Binding a MarR-family regulator with a nanobody

A glutamate stands at the start of a helix, offering both its charge and its backbone to a partner. It belongs to the target, a DNA-binding transcriptional regulator of the MarR family from Alphaproteobacteria. All structures and binding effects here are computed, not measured, and may be mistaken.

Target sequence: MVPEERLIQWMEALEAYARDWDKVFEGHPHYFTQEYWYLFVGVVTSAWEGRSLTINAACQMMKTGSARTREDRLKKAVQDGYLLKVRSESDRRTTYVMPSEMLESKIRGHLERTYLRTAEAFLPHQKNGQA

Starting nanobody: QVKLEESGGGLVQAGGSLRLSCAASGSISRNTIMGWFRQAPGKEREFVADIILLINQPYYADSVKGRFTIYRDNYKNTVYLQMNSLKPEDTAVYYCNAEDYEQKKKYWGQGTQVTVSS

Backbone model:
């Protein structure tokens, strides 16, 4: 059984993760939702893995909302410069969703900061010896 | 200002191979699609192959699948088109193209002649 003190410490790390997300999108509270977390992290990590995403596949990363609502979320992210719609001439009917350089940088920074904070707090053999 | 410089064209016998190169000078983003179009005399320019640089994803026209391979240099904004099993029908001027989706700009090279003799 995990002690309550340890669970409280874990909850504080999760809150810090969420606050870091809010700070990344400071001034743009529309993006504070879990649905945009699914979308942005999913699109960025897919690109890191070398996978293309269709518009439909990107929309399916979001867990809630009608097809129109998911498309509107994606449209807003494209309008704000976070996502890009790209097309190969090979298949002019297929539009792929890619992270902009701005979004990739923001998500990379978010993940790195929160990973390192968590590692420092919860990985004992990484304490004190990791600069 | 981005400039595209093609190289590697020439004369080759049917069944032979050539490798085209396209180097982009200047700053293009990782969200760029680079690729090749070709134009034979009296015909419209047609798509050959392209690659989405960010994810290293290639695409091909049906007429070249299995014979041509597009790939990128991991350290430069350069793409290559390896053309194998060349046919006289592949004779054309090959143009490099880049579409930078961050900058919303398209670029074209000057073209390089590929001639495949019977």
């Amino acid at each position: 059984m995990v002690p309550e003190e340890r669970l409280i410490q874990w909850m504080e790390a999760l809150e810090a993760y969420a606050r870091d997300w809010d700070k990344v999108f400071e001034g743009h509270p529309h993006y504070f939702t879990q649905e945009y977390w699914y979308l942005f992290v999913g699109v960025v990590t897919s690109a890191w893995e070398g996978r293309s995403l269709t518009i439909n596949a990107a929309c399916q990363m979001m867990k809630t909302g009608s097809a129109r609502t998911r498309e509107d979320r994606l449209k807003k992210a494209v309008q704000d410069g976070y996502l890009l719609k790209v097309r190969s001439e090979s298949d002019r009917r297929t539009t792929y969703v890619m992270p902009s350089e701005m979004l990739e940088s923001k998500i990379r920074g978010h993940l790195e900061r929160t990973y390192l904070r968590t590692a420092e707090a919860f990985l004992p053999h990484q304490k004190n010896g990791q600069a | 200002q981005v400039k595209l410089e093609e190289s590697g064209g020439g004369l080759v016998q049917a069944g032979g191979s050539l490798r085209l190169s396209c180097a982009a000078s200047g700053s293009i983003s990782r969200n760029t699609i680079m690729g090749w179009f070709r134009q034979a005399p009296g015909k419209e320019r047609e798509f050959v192959a392209d690659i989405i640089l960010l994810i290293n994803q290639p695409y091909y026209a049906d007429s070249v699948k299995g014979r041509f391979t597009i790939y990128r240099d991991n350290y430069k904004n350069t793409v290559y088109l390896q053309m194998n099993s060349l046919k006289p029908e592949d004779t054309a001027v090959y143009y490099c193209n880049a579409e930078d989706y961050e900058q919303k700009k398209k670029y074209w090279g000057q073209g390089t002649q590929v001639t495949v003799s019977s």

Residues are numbered sequentially along each chain, with no antibody numbering scheme. Every mutation is in the binder, and each mutant is made from and compared with the running best, initially the starting nanobody.

1. Is Ser29 to Lys a help, a hindrance or neither for binding? Prediction: a large hindrance. In CDR1, lysine only grazes target Glu101, as serine did. Next door, binder Arg30 loses its backbone hydrogen bond with Glu101 and nears the like-charged target Arg108, while binder Asn31 leaves target Leu84 and Pro99. The lysine seems to unsettle the loop, outweighing new CDR2 contacts.

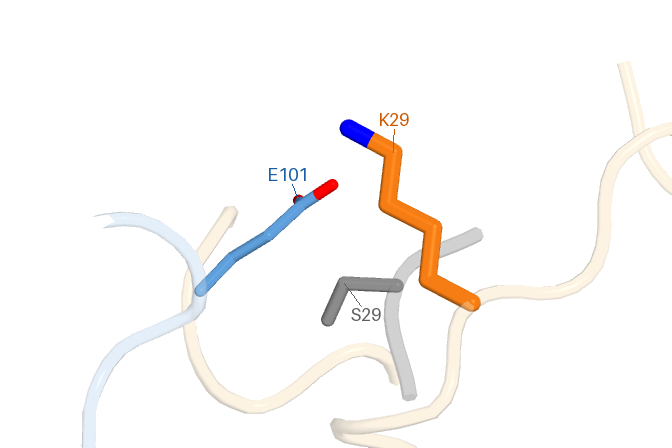
Ser29 to Lys beside target Glu101, with the old side chain gray, the new one orange and the target blue. Only one of the repeated predictions is pictured each time, with dashes for its possible hydrogen bonds; the discussion ignores those that don't recur across predictions.

2. Do Asn31 to Tyr and Asp50 to Gln make the nanobody bind better? Prediction: no, far worse. Binder Asn31 lay against target Leu84 and hydrogen-bonded to the Pro99 backbone. Asp50, in CDR2, bonded to target Ser88 and the Glu89 backbone. The mutant cannot be placed reliably. Longer side chains may spoil these close fits, but either mutation could be responsible.

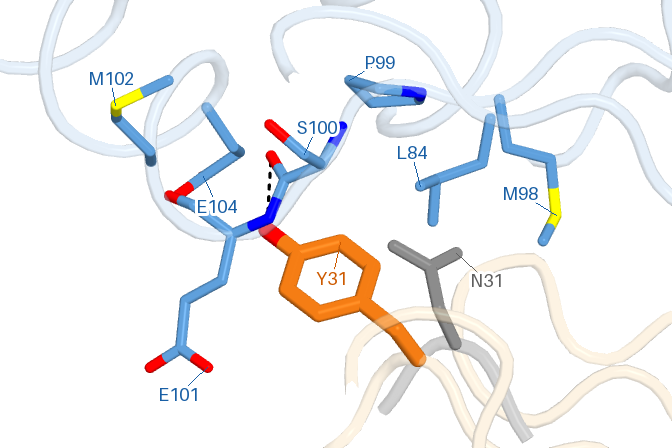
Asn31 to Tyr near target Leu84, Pro99 and Glu101.

3. What do Ile55 to Met and Tyr101 to Phe do to affinity? Prediction: they lower it. In CDR2, methionine keeps target Ser52 and Met98 but trades Ala47 and Gly50 for Arg51 and Tyr96. In CDR3, phenylalanine keeps target Val86 but loses Lys85 and tyrosine's hydrogen bond to the Arg87 backbone. Binder Asp50 also loses its bond to target Glu89. The two effects cannot be separated.

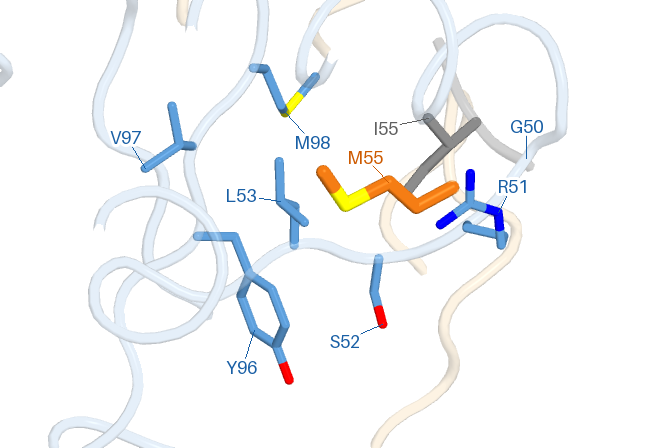
Ile55 to Met among target Arg51, Ser52, Tyr96 and Met98.

4. What is the verdict on Tyr59 to Gln with Glu102 to Asp? Prediction: a major hindrance. Binder Tyr59, in CDR2, rested on target Ser88, Ser90 and Tyr96, hydrogen-bonding to the last. Glu102, in CDR3, lay along target Leu84, Ser100 and Glu101 and bonded to the Glu101 backbone. No dependable complex emerges. Aspartate keeps the charge but may lack the reach, though the lost ring could matter too.

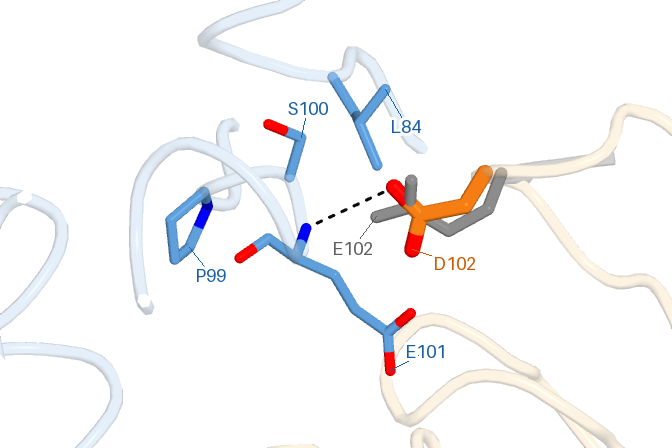
Glu102 to Asp beside target Leu84, Ser100 and Glu101.

5. Does binding improve with Arg30 to Ser and Ile55 to Thr? Prediction: no, it falls sharply. Serine hardly reaches target Glu101, and the backbone hydrogen bond goes. Threonine gains target Arg51 and a hydrogen bond to Ser52 but leaves Ala47. Removing a positive charge near an acidic helix and adding polarity beside target Met98 are both plausible costs.

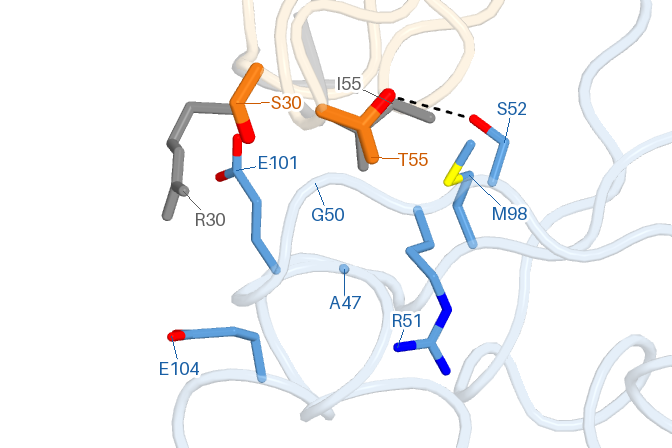
Ile55 to Thr and Arg30 to Ser, with target Ala47, Ser52, Met98 and Glu101.

6. How does affinity respond to Ile28 to Leu and Ile55 to Val? Prediction: it rises. Binder position 28, in CDR1, makes no lasting target contact either way. Valine keeps target Ala47, Gly50 and Met98 and exchanges Ser52 for Arg51. A compact nonpolar side chain may suit this niche, although an indirect effect of the leucine remains possible. Both mutations enter the running best.

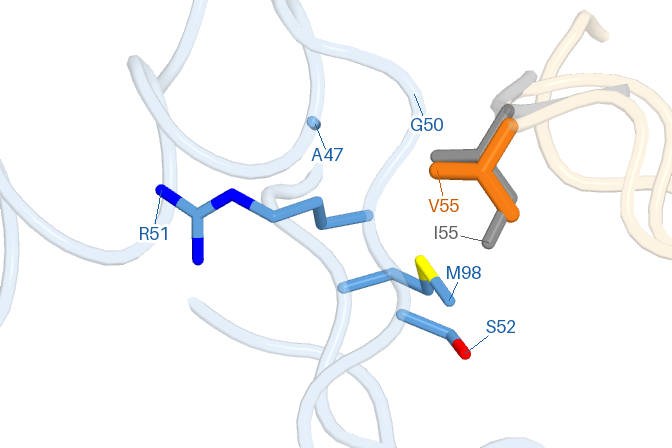
Ile55 to Val among target Ala47, Gly50, Arg51 and Met98.

7. Do Ser29 to Pro and Ile52 to Gln help, hinder or neither? Prediction: they hinder greatly. Binder Ser29 only skimmed target Glu101, while Ile52, in CDR2, leaned on target Met98. The mutant has no trustworthy placement. Proline could distort CDR1, or glutamine could be too polar for its surroundings.

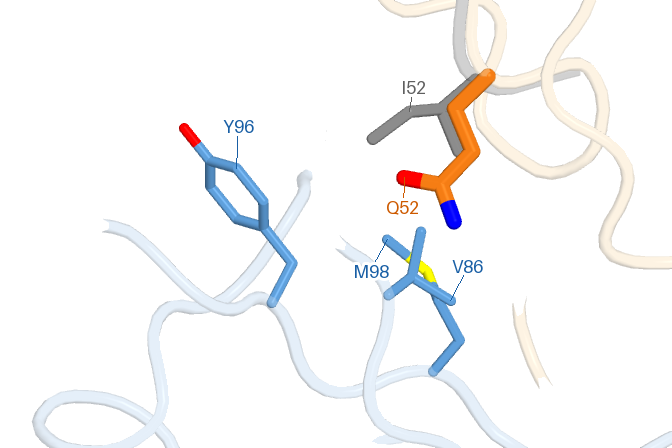
Ile52 to Gln, laid onto the earlier design's pose, near target Val86, Tyr96 and Met98.

8. Is binding stronger with Tyr59 to Val and Glu102 to Gln? Prediction: no, much weaker. The binder gives up the ring that met target Tyr96 and the carboxylate beside the target Glu101 backbone, and its position becomes uncertain. Glutamine should relieve repulsion from Glu101, but it is a weaker hydrogen-bond acceptor. This pair cannot show which loss matters.

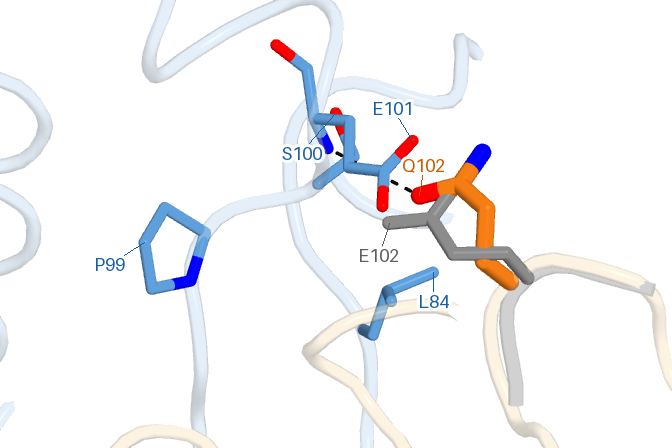
Glu102 to Gln beside target Leu84, Ser100 and Glu101.

9. What happens to affinity with Asn31 to Leu and Val55 to Leu? Prediction: it drops steeply. Binder Leu31 holds no stable contact, forfeiting target Leu84 and a hydrogen bond to the Pro99 backbone that its side chain cannot make. Leu55 keeps target Ala47 and Met98 but moves from Gly50 and Arg51 to Ser52 and Tyr96. Either the missing amide or the extra bulk could be the cause.

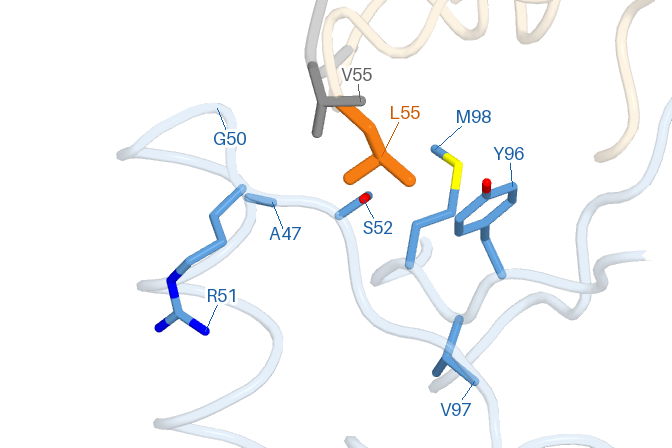
Val55 to Leu among target Ala47, Ser52, Tyr96 and Met98.

10. Is Leu54 to Trp a help, a hindrance or neither? Prediction: a help. In CDR2, tryptophan keeps leucine's contacts with target Met98 and Pro99 and extends to Ala47 and Glu104. Its broad ring probably covers more of this largely nonpolar patch. Binder Arg30 gains a salt bridge with target Glu101, though binder Ile52 leaves Met98 and Tyr59 loses its hydrogen bond to target Tyr96. Trp54 joins the running best.

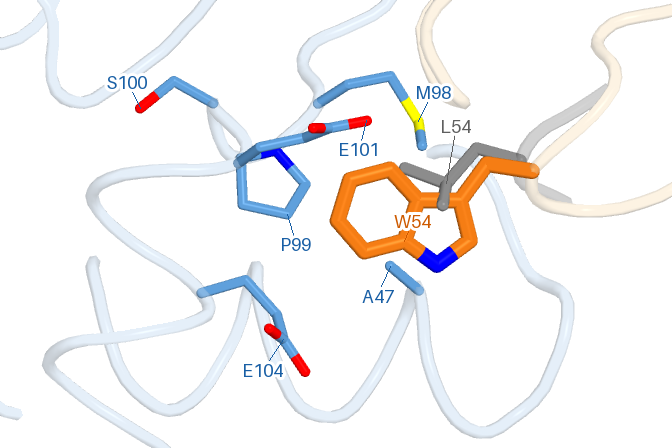
Leu54 to Trp against target Ala47, Met98, Pro99 and Glu104.

11. Does Pro58 to Ala make the nanobody bind better? Prediction: no, binding stays about the same. Neither residue at this CDR2 position keeps in touch with the target, and the loop apparently manages without proline's rigidity. The running best retains Pro58.

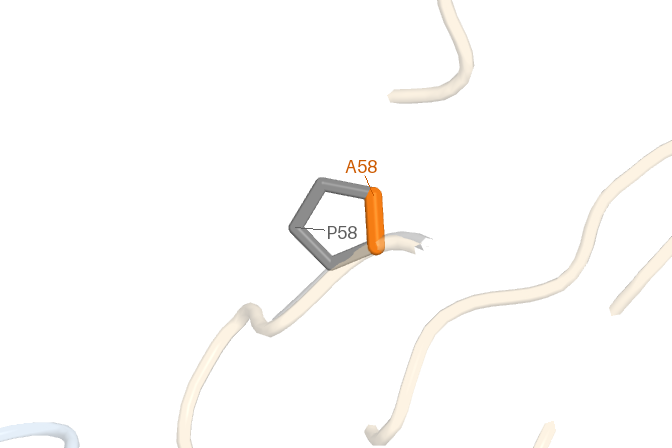
Pro58 to Ala, with no target residue close enough to draw.

12. What do Asp50 to Val and Tyr101 to Phe do to affinity? Prediction: they lower it greatly. Valine cannot make aspartate's hydrogen bonds to target Ser88 and the Glu89 backbone, and it loses contact. Phenylalanine keeps target Val86 and gains Leu84 but leaves Lys85 and Arg87. The binder shifts, and its Arg30 loses a salt bridge with target Glu104. Losing the aspartate anchor is a plausible cause, though it is not isolated.

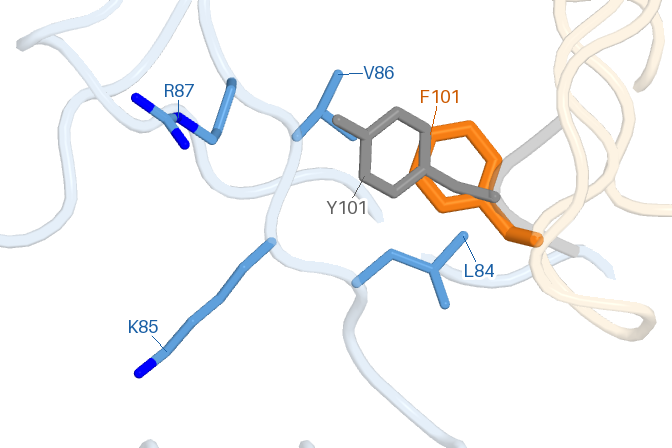
Tyr101 to Phe beside target Leu84, Lys85, Val86 and Arg87.

13. What is the verdict on Ser29 to Thr with Asp50 to Ile? Prediction: a severe hindrance. Neither new residue stays against the target. The bonds to target Ser88 and Glu89 vanish, the binder shifts again, and its Arg30 loses both the Glu104 salt bridge and the backbone bond with target Glu101. The resemblance to the previous mutant points toward Asp50, without clearing the threonine.

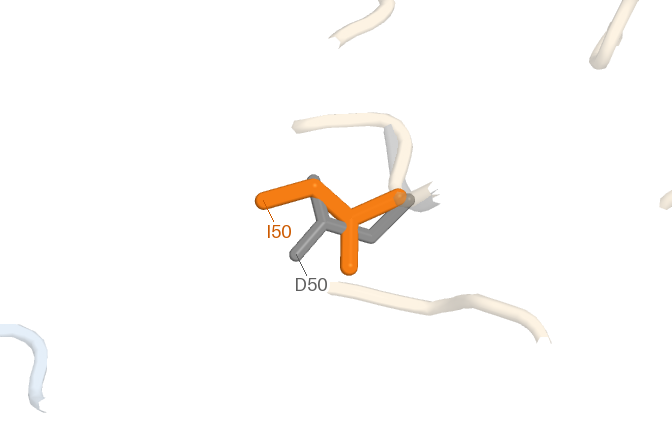
Asp50 to Ile, with the old binder laid onto the new pose and no target residue close enough to draw.

14. Does Glu102 to Ser improve binding? Prediction: no, it binds worse. Serine only brushes target Leu84 and Glu101, losing Ser100 and the bond to the Glu101 backbone. Binder Arg30 loses its backbone bond there too. Glutamate's fit seems worth more than the repulsion it brings, perhaps because exposed backbone NH groups at the start of a helix welcome a carboxylate.

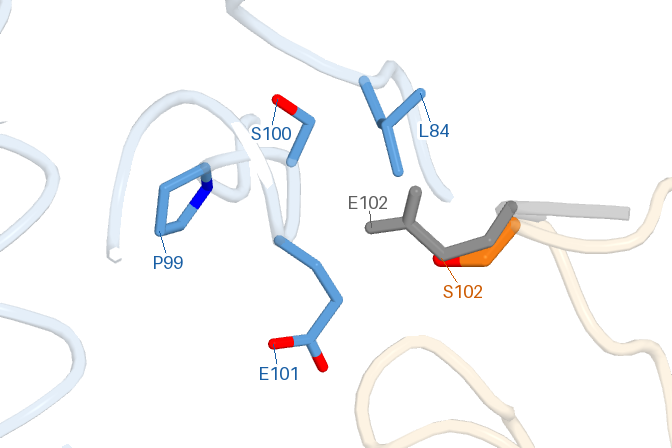
Glu102 to Ser near target Leu84, Ser100 and Glu101.

15. How does affinity respond to Ile33 to Val and Tyr101 to Phe? Prediction: it rises. In CDR1, valine touches target Val86 and Arg87 more lightly than isoleucine did. Phenylalanine lies against both, giving up target Lys85 and the hydrogen bond to Arg87. Binder Tyr59 switches its hydrogen bond from target Ser52 back to Tyr96. The contacts do not clearly explain the gain, but Phe101 is evidently not enough to doom a mutant. Both mutations pass into the running best.

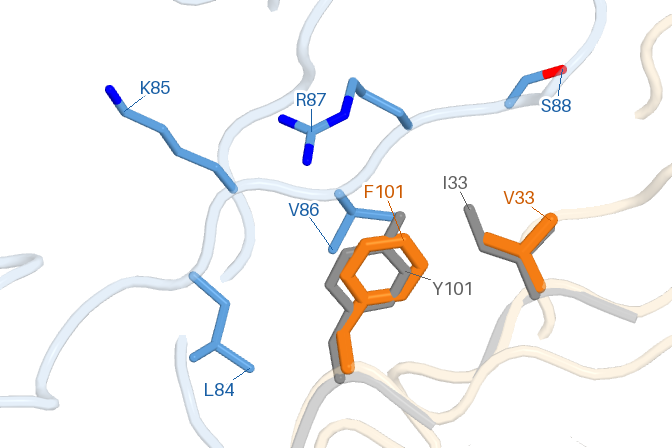
Tyr101 to Phe and Ile33 to Val beside target Lys85, Val86 and Arg87.

16. Do Ser29 to Asp and Asn31 to Glu help, hinder or neither? Prediction: they hinder badly, leaving no credible bound arrangement. Both add negative charge near target Glu101, which serine just reached. Glutamate also lacks the donor with which asparagine could bond to the target Pro99 backbone. Repulsion and the lost bond may both contribute.

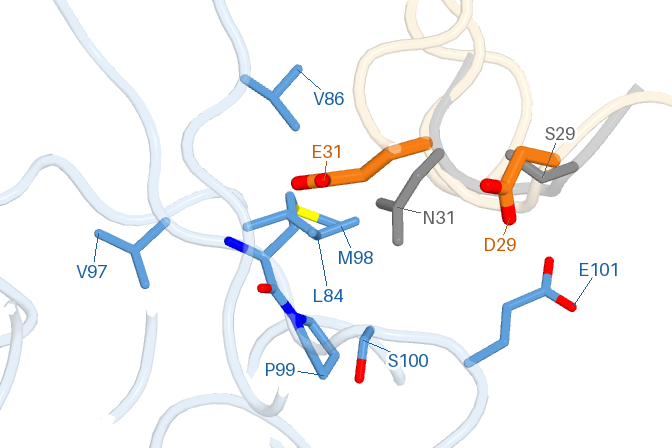
Asn31 to Glu and Ser29 to Asp, laid onto the earlier design's pose, near target Leu84, Pro99 and Glu101.

17. Is binding stronger with Glu102 to Leu? Prediction: no, far weaker. Leucine keeps only target Leu84, losing Ser100, Glu101 and the backbone hydrogen bond. As with serine, removing the like charge does not pay. Together with the aspartate and glutamine mutants, this suggests a need for both glutamate's length and its carboxylate.

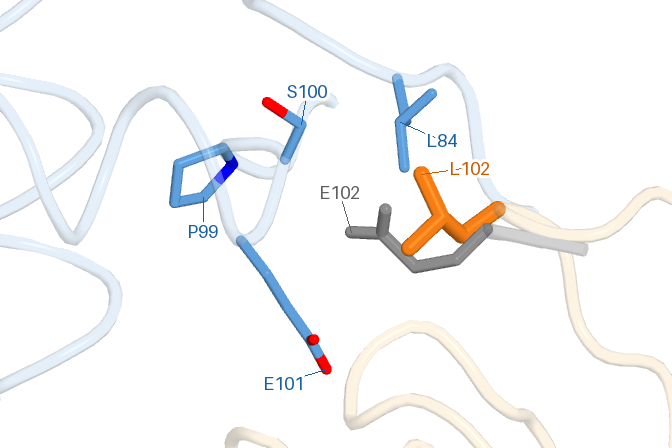
Glu102 to Leu beside target Leu84, Ser100 and Glu101.

18. What do Tyr59 to Val and Glu99 to Arg do to affinity? Prediction: they leave it roughly unchanged. Valine keeps target Ser88 but loses Tyr96. In CDR3, arginine turns a like-charge approach to target Glu89 into a salt bridge, and binder Gln57 gains a hydrogen bond to target Ser52. Gains and losses may cancel. Val59 is tolerable here, which casts suspicion on Gln102 in mutant 8. Neither mutation is kept.

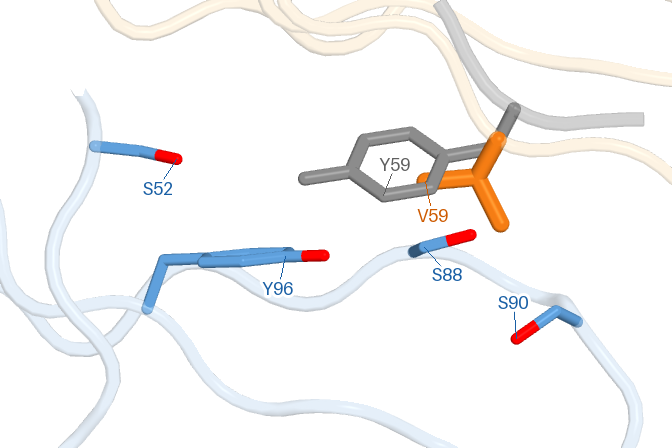
Tyr59 to Val near target Ser88 and Tyr96.

The overall best is mutant 15, carrying Ile28 to Leu, Ile33 to Val, Leu54 to Trp, Ile55 to Val and Tyr101 to Phe. It is predicted to bind far better than the starting nanobody, with a confidently modelled interface.

Final nanobody: QVKLEESGGGLVQAGGSLRLSCAASGSLSRNTVMGWFRQAPGKEREFVADIILWVNQPYYADSVKGRFTIYRDNYKNTVYLQMNSLKPEDTAVYYCNAEDFEQKKKYWGQGTQVTVSS

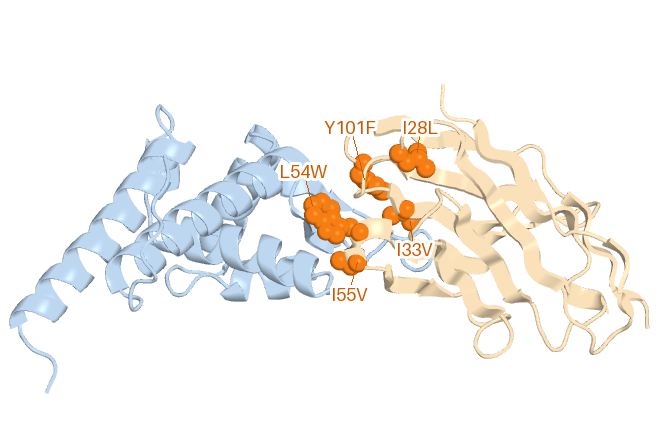
The whole final complex, with the target pale blue, the binder pale orange and side chains that differ from the start as orange spheres.

The predictions favor nonpolar cover between polar anchors. Over target Ala47, Met98 and Pro99, they favor a broad ring at binder position 54, the only gain traced to a single mutation. Beside it, they lean toward a compact nonpolar residue at 55. Binder Ile52 and Phe101 cover target Val86, and the ring at 101 can do without a hydroxyl.

Around target Pro99, Glu101 and Glu104, the predictions favor binder Glu102 and Asn31 for backbone hydrogen bonds and Arg30 for salt bridges. At target Ser88 and Glu89, they favor the short hydrogen-bonding Asp50, flanked by framework Phe37 and Phe47. Binder Tyr59 suits target Tyr96 but is replaceable when Arg99 comes with it.

They argue against lysine at binder position 29 and against replacing Glu102 merely to remove a like charge. On the weaker evidence of paired mutations, they also disfavor added acids in CDR1, nonpolar residues at 31 or 50, and longer or polar side chains at 55.